# Substitutions in a minibinder against a GYD domain-containing protein

The target is a GYD domain-containing protein.

Target sequence: MPRYIVTGCYTPSAMKAMIESPGDREAAARAIVEAAGGALESYYLTTGDSDFAIQVTIDDASSLLAGLLATGASGTVSNLKTVRAFTSDEFTAMQKKAGGIAKSYKAPGN

Starting minibinder, 64 residues: SERVREFRRYVANLISDPGFGFTEKELRDLYDSFRANAKESRGDRVKRQVLLSAARVILEHLNS

The two are predicted to dock like this:
């Protein structure tokens, strides 16, 4: 199942609403992701340029985009970024494939 | 308008990313979904404009 990392910010109106009615934002995120046919693997509130970072697995990336845009269009989140992510095991497999290709081509300097 | 430009750029970047690999059928289904959602959002001008702009980006991509 493909994996994605989504970062974004809560808008000022969303932050005001959350302060006035505190709730479990991980559960809220999970509900949206599950409605799109995916699974929420992790949720973190973060420091820095974004307010949250979530990890999602989902087969249908178009459903993920639809859910994220609907959320953004409603004014809850902004500054969304989404990247495809690979596990360490997946990266190890990619390294092994690259090593096999490189055996027919010797890199300079080693 | 700023929100519209932000989400247009977001959609354009994702649908063009080979790592996502959207099929032509998936992009058409997204287009239809955004247009339908915009029609149901007549009382929210910004939401409607965001959704219509996203649909336009998808259509432009399909025609490229």
């Amino acid at each position: 199942m493909p994996r994605y990392i989504v970062t974004g910010c809560y808008t000022p109106s969303a932050m005001k609403a959350m302060i006035e009615s505190p709730g479990d934002r991980e559960a809220a995120a999970r509900a949206i992701v599950e409605a799109a046919g995916g699974a929420l693997e992790s949720y973190y509130l973060t420091t820095g340029d974004s307010d949250f970072a979530i990890q999602v697995t989902i087969d249908d990336a178009s459903s993920l985009l639809a859910g994220l845009l609907a959320t953004g269009a409603s004014g809850t989140v902004s500054n969304l970024k989404t990247v495809r992510a690979f596990t360490s095991d997946e990266f190890t497999a990619m390294q092994k494939k690259a090593g096999g290709i490189a055996k027919s081509y010797k890199a300079p300097g080693n | 308008s700023e929100r519209v430009r932000e989400f247009r750029r977001y959609v354009a970047n994702l649908i063009s990313d080979p790592g996502f690999g959207f099929t032509e059928k998936e992009l058409r289904d997204l287009y239809d979904s955004f247009r339908a959602n915009a029609k149901e959002s007549r009382g929210d001008r910004v939401k409607r404009q965001v959704l219509l702009s996203a649909a336009r980006v998808i259509l432009e991509h399909l025609n490229s």

All structures here are predicted, and every outcome is computed from their interfaces rather than measured.

Round 1. The F22Y substitution ranks far lower than the starting design. In the binder, Phe22 sits in a loop and rests against Ala61, Ser62 and Leu65 on a target helix. With tyrosine there, the prediction no longer places the binder reliably, so the new contacts cannot be described. The only chemical difference is a hydroxyl at the tip of the ring, which suggests that the site has little room for it or offers it no hydrogen-bond partner. Phe22 stays.

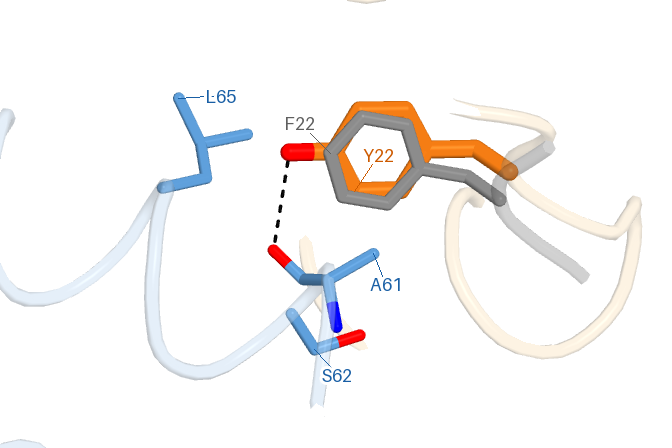
The F22Y substitution beside target Ala61, Ser62 and Leu65, with the old side chain in gray, the new one in orange and the target residues in blue. The close-ups each come from a single predicted structure, whose polar contacts are dashed; the text goes by what most predictions agree on, which may be fewer bonds.

Round 2. L30W, in the binder's second helix, scores far below the starting design. Leu30 lies against Ser62 and Ala66 of the target, whereas the tryptophan variant has no dependable predicted arrangement. Small target side chains like these let helices approach closely, and a bulky indole ring may not fit between them. The starting design remains the best design so far.

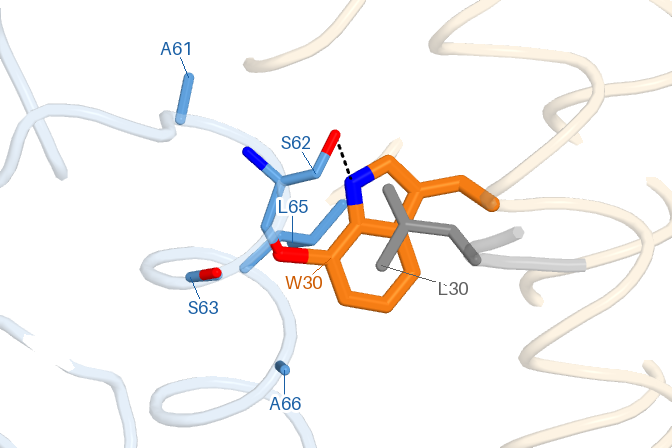
The L30W substitution with target Ala61, Ser62, Ser63, Leu65 and Ala66.

Round 3. With E6D in the first helix, the binder ranks higher than the starting design. Asp6 does what Glu6 does, touching target Ser78 and forming a hydrogen bond to the backbone of target Asn79. The differences lie elsewhere: binder Arg3 gains a hydrogen bond to the backbone of target Ala73 and a contact with Gly75, and binder Phe7 reaches target Val77. The backbone of binder Gly19 loses its hydrogen bond to target Arg84. A side chain shorter by one carbon, with the same charge, may draw this end of the helix closer to the target loop. E6D is carried forward.

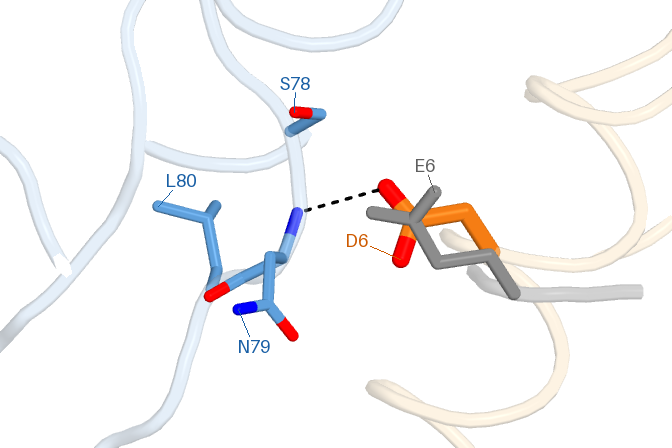
The E6D substitution with target Ser78, Asn79 and Leu80.

Round 4. F20M comes out behind the best design so far in the prediction. From the binder's loop, Phe20 covers target Tyr4, Thr82 and Val83, while Met20 retains only Tyr4. Binder Val11 also loses contact with target Leu69, and binder Leu30 with target Ala66. Methionine is hydrophobic but narrow and flexible, and in this design it seems to support the interface less well than a flat ring does. The substitution is set aside.

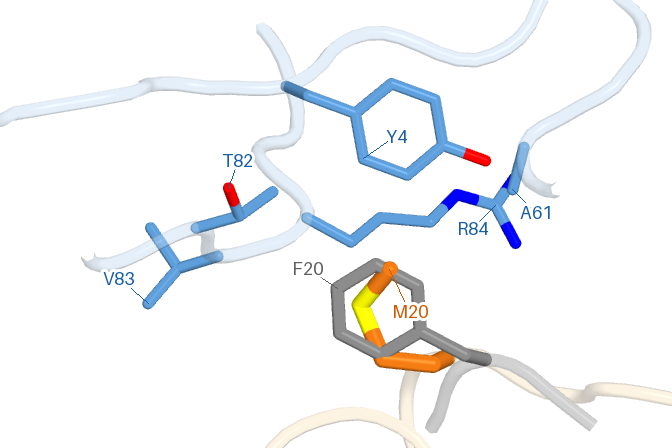
The F20M substitution with target Tyr4, Ala61, Thr82, Val83 and Arg84.

Round 5. For F20V, at the same loop position, predicted affinity is much lower than for the best design so far. Val20 touches target Tyr4 but gives up Thr82 and Val83. Binder Tyr10 picks up target Leu68, yet binder Val11, Leu30 and Leu51 part from target Leu69, Ala66 and Ala73, respectively. The short, branched valine probably cannot span the distance that phenylalanine covers, and the scattered losses suggest a shift in how the whole binder sits. Phe20 is kept.

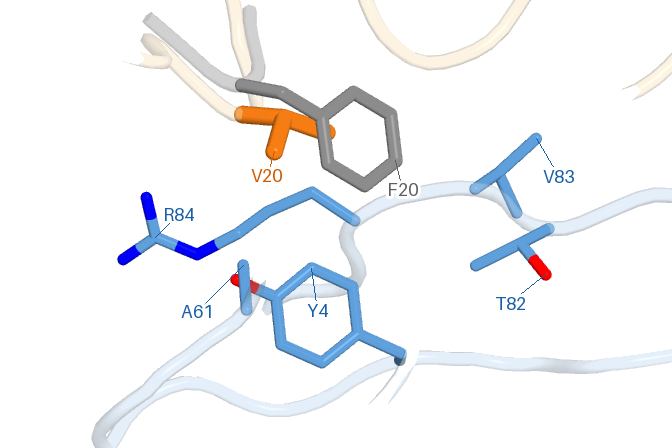
The F20V substitution with target Tyr4, Ala61, Thr82, Val83 and Arg84.

Round 6. F22I ranks far lower than the best design so far. In that design, binder Phe22 meets target Ala61 and Ser62; isoleucine reaches only Ser62. Nearby, binder Phe20 gains contacts with target Ala61, Leu64 and Leu65. Farther away, binder Arg3 loses its hydrogen bond to target Ala73 and its contact with Gly75, and binder Asp6 comes away from target Ser78. One reading is that the loop settles into the space left by the ring, at the expense of the first helix. Hydrophobic character alone appears insufficient here, and Phe22 stays.

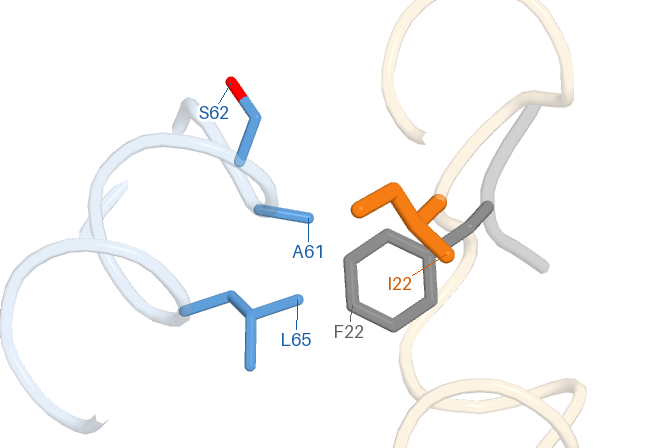
The F22I substitution with target Ala61, Ser62 and Leu65.

Round 7. The pair E26H/F34Y, both in the second helix, scores far below the best design so far. Beforehand, binder Glu26 lies near the similarly negative Asp60 of the target, and binder Phe34 leans on target Ala66 and Leu69. The variant's position on the target is too uncertain to assign contacts. Histidine would be expected to ease the charge repulsion, while tyrosine brings a polar hydroxyl to a nonpolar patch. Neither substitution is tested alone, so the loss cannot be attributed to one of them, and both are dropped.

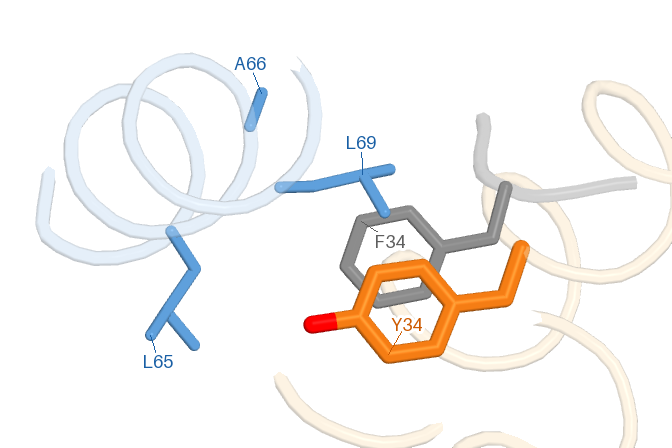
The F34Y substitution with target Leu65, Ala66 and Leu69.

Round 8. Y10E, in the first helix, comes out far behind the best design so far in the prediction. Binder Tyr10 bridges Leu65 on the target helix and the neighboring stretch of Leu80, Lys81 and Thr82, and it hydrogen-bonds to Thr82. No trustworthy complex is predicted with glutamate. Removing the ring and placing a charge between leucines is likely to be costly, because a carboxylate must shed water to sit there. Tyr10 is retained.

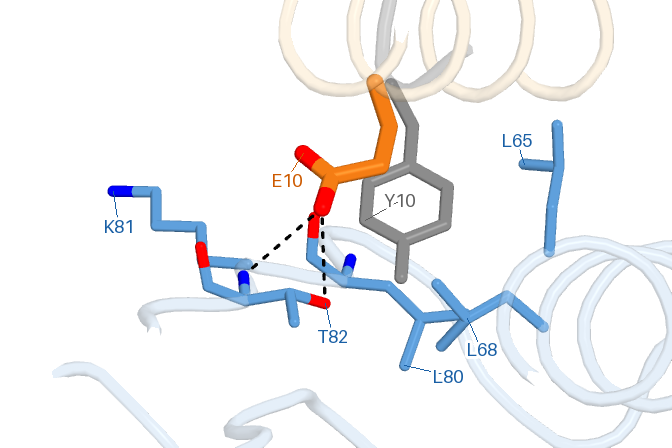
The Y10E substitution with target Leu65, Leu68, Leu80, Lys81 and Thr82.

Round 9. With F7H/Y10P, predicted affinity is far lower than for the best design so far. Binder Phe7 ordinarily contacts target Leu69, Gly72, Val77 and Leu80, one helical turn from Tyr10, and the prediction cannot settle where the doubly substituted binder sits. Proline removes the tyrosine ring and tends to disrupt a helix, while histidine makes position 7 smaller and more polar. Either could contribute, and neither is kept.

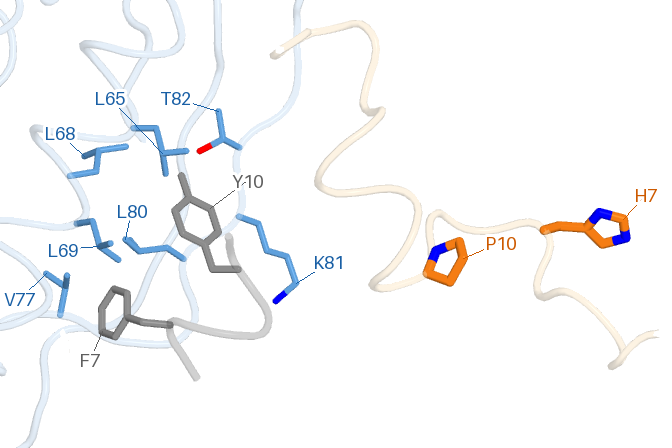
The F7H/Y10P substitutions, overlaid on the earlier design's pose, with target Leu65, Leu68, Leu69, Val77, Leu80, Lys81 and Thr82.

Round 10. The loop substitution F20D ranks far lower than the best design so far. The phenylalanine contacts with target Tyr4, Thr82 and Val83 give way to a complex too uncertain to interpret. Aspartate is short and charged, and is probably a poor match for a surface that accommodates a hydrophobic ring. The variant is discarded.

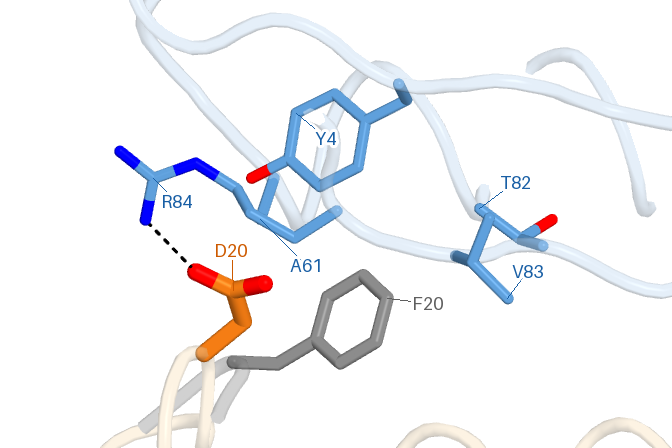
The F20D substitution with target Tyr4, Ala61, Thr82, Val83 and Arg84.

Round 11. F20Y scores far below the best design so far. Tyrosine preserves the ring that lies against target Tyr4, Thr82 and Val83, yet the binder has no reliable modelled placement. As at binder position 22, an added hydroxyl is enough to upset the prediction, perhaps through its length or the cost of burying it. An aromatic ring is therefore no guarantee of a fit, and the substitution is not adopted.

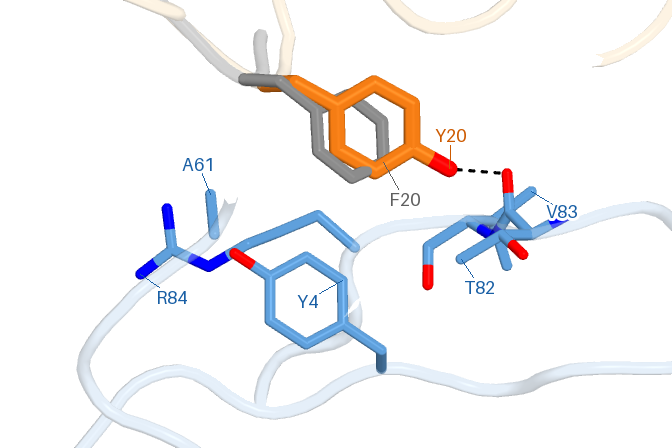
The F20Y substitution with target Tyr4, Ala61, Thr82, Val83 and Arg84.

Round 12. L51Y, in the binder's third helix, ranks far higher than the best design so far. Tyr51 has the same target partners as Leu51 in that design, Leu69 and Ala73. Around it, binder Arg3 now rests against target Ala73, binder Tyr10 reaches target Leu68, and binder Val50 meets target Leu69, while binder Leu30 loses target Ala66. The broader side chain may cover this part of the target helix more fully and seat its neighbors more snugly. No hydrogen bond to the target appears for the hydroxyl. L51Y is carried forward with E6D.

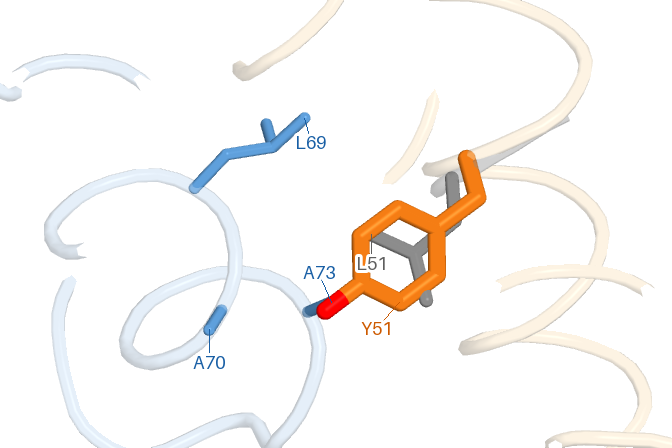
The L51Y substitution with target Leu69, Ala70 and Ala73.

Round 13. F7N comes out ahead of the best design so far in the prediction. In the binder's first helix, Phe7 at this stage touches target Leu69, Gly72, Val77, Ser78 and Leu80. Asn7 keeps only Leu69 and Gly72 but adds a hydrogen bond to the Gly72 backbone, and binder Val50 loses target Leu69. Glycine leaves its backbone accessible, so a small amide that bonds to it may be worth more than the wider contact of a ring. F7N joins the retained substitutions.

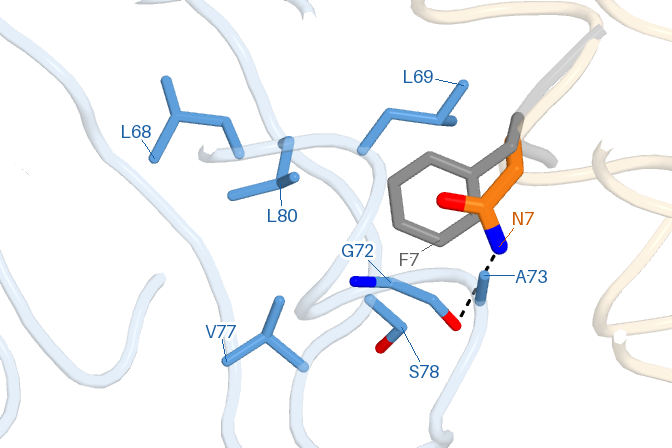
The F7N substitution with target Leu68, Leu69, Gly72, Ala73, Val77, Ser78 and Leu80.

Round 14. For D6S/L30H, predicted affinity is much lower than for the best design so far. Binder Ser6 preserves the hydrogen bond to the backbone of target Asn79 but loses the Ser78 contact. Binder His30 touches target Ser62, as leucine does, and adds a hydrogen bond to it and a contact with Leu65. Binder Phe34 shifts from target Ala66 to Leu65. These contacts do not readily explain so large a drop, and the two substitutions are not separated. Both are left out, despite the added hydrogen bond.

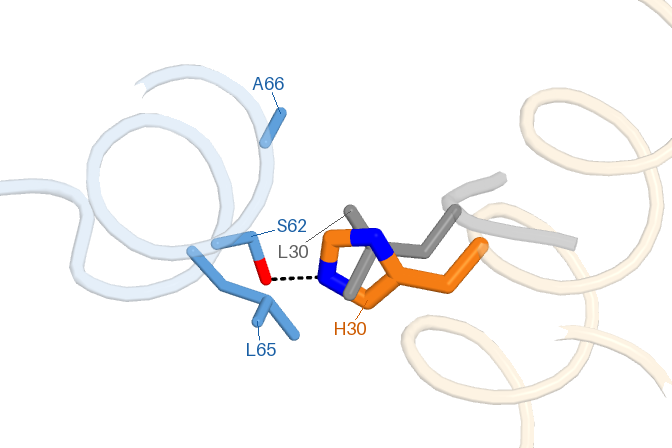
The L30H substitution with target Ser62, Leu65 and Ala66.

Round 15. Y10L ranks about level with the best design so far. Binder Leu10 keeps target Leu68 and Leu80 but loses the tyrosine's contacts with Leu65, Lys81 and Thr82, including the hydrogen bond. Elsewhere, the binder's Gly19 backbone bonds to target Arg84 again, binder Phe22 meets target Leu65, and binder Ala54 meets target Leu69, which may offset the losses. Taken with Y10E, this suggests that hydrophobic contact matters more here than the bond to Thr82. Tyr10 stays.

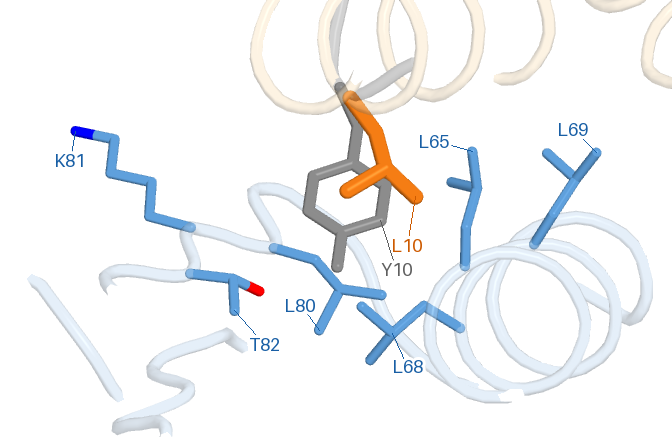
The Y10L substitution with target Leu65, Leu68, Leu69, Leu80, Lys81 and Thr82.

Round 16. With L14M in the first helix, predicted affinity is essentially unchanged from the best design so far. Binder Met14 lies against target Leu65 and Thr82, just as Leu14 does. The two side chains are nonpolar and similar in size, and the site seems to accept either shape. Leu14 is kept.

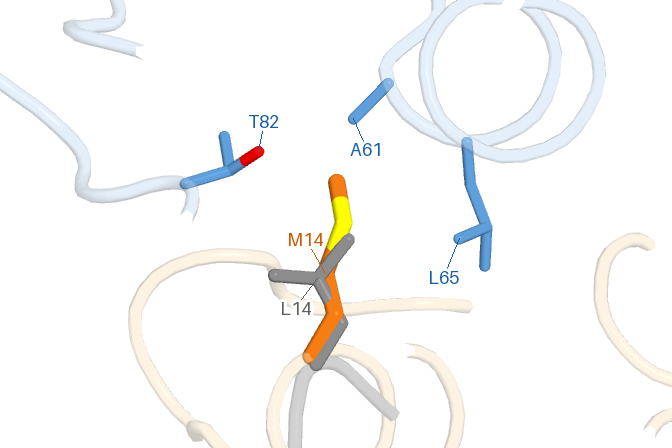
The L14M substitution with target Ala61, Leu65 and Thr82.

Round 17. The pair F20M/S33L scores above the best design so far. Binder Met20 holds target Tyr4 while giving up the phenylalanine's contacts with Thr82 and Val83. In the binder's second helix, Ser33 has no consistent target contact, and Leu33 only grazes target Ala66. The contacts do not account for the gain. Leucine favors helices more than serine does and might stabilize the binder, but S33L is never tested alone, and the lower rank of F20M in round 4 comes from a design without Tyr51 or Asn7. The credit belongs to the pair, and both are kept.

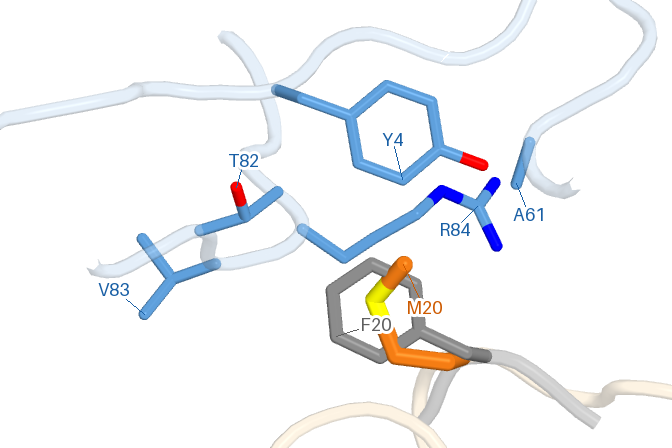
The F20M substitution with target Tyr4, Ala61, Thr82, Val83 and Arg84.

The best design overall is that of round 17, which carries E6D/F7N/F20M/S33L/L51Y. It ranks far higher than the starting design, and its interface is predicted with confidence.

Final sequence: SERVRDNRRYVANLISDPGMGFTEKELRDLYDLFRANAKESRGDRVKRQVYLSAARVILEHLNS

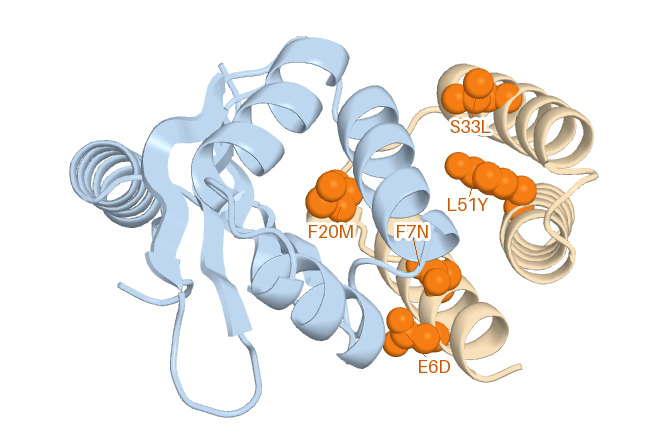
The whole final complex, with the target in pale blue, the binder in pale orange and the side chains that differ from the start as orange spheres.

Against this target, the predictions favor a binder that covers the helical face from Ala61 to Ala73 with mostly hydrophobic side chains and hydrogen-bonds to the backbone at Gly72, Ala73 and Asn79. Binder Asn7, Arg3 and Asp6 supply those respective bonds, with the smaller aspartate preferred to glutamate at position 6 and asparagine to phenylalanine at position 7. In the hydrophobic region, binder position 10 accepts tyrosine or leucine, and position 14 leucine or methionine. Phenylalanine is the best residue tried at position 22, and tyrosine is strongly preferred to leucine at position 51, over target Leu69 and Ala73. Binder Val11, Leu30, Phe34, Lys47 and Val50 complete the surface. Position 20 suits a long or large nonpolar side chain against target Tyr4: phenylalanine, or methionine in the later design that also carries Leu33.

The predictions disfavor a negative charge at binder position 10 or 20, tyrosine at 20 or 22, the smaller branched residues valine at 20 and isoleucine at 22, and tryptophan at 30. E26H/F34Y, F7H/Y10P and D6S/L30H are disfavored as pairs, with the share of each substitution unresolved.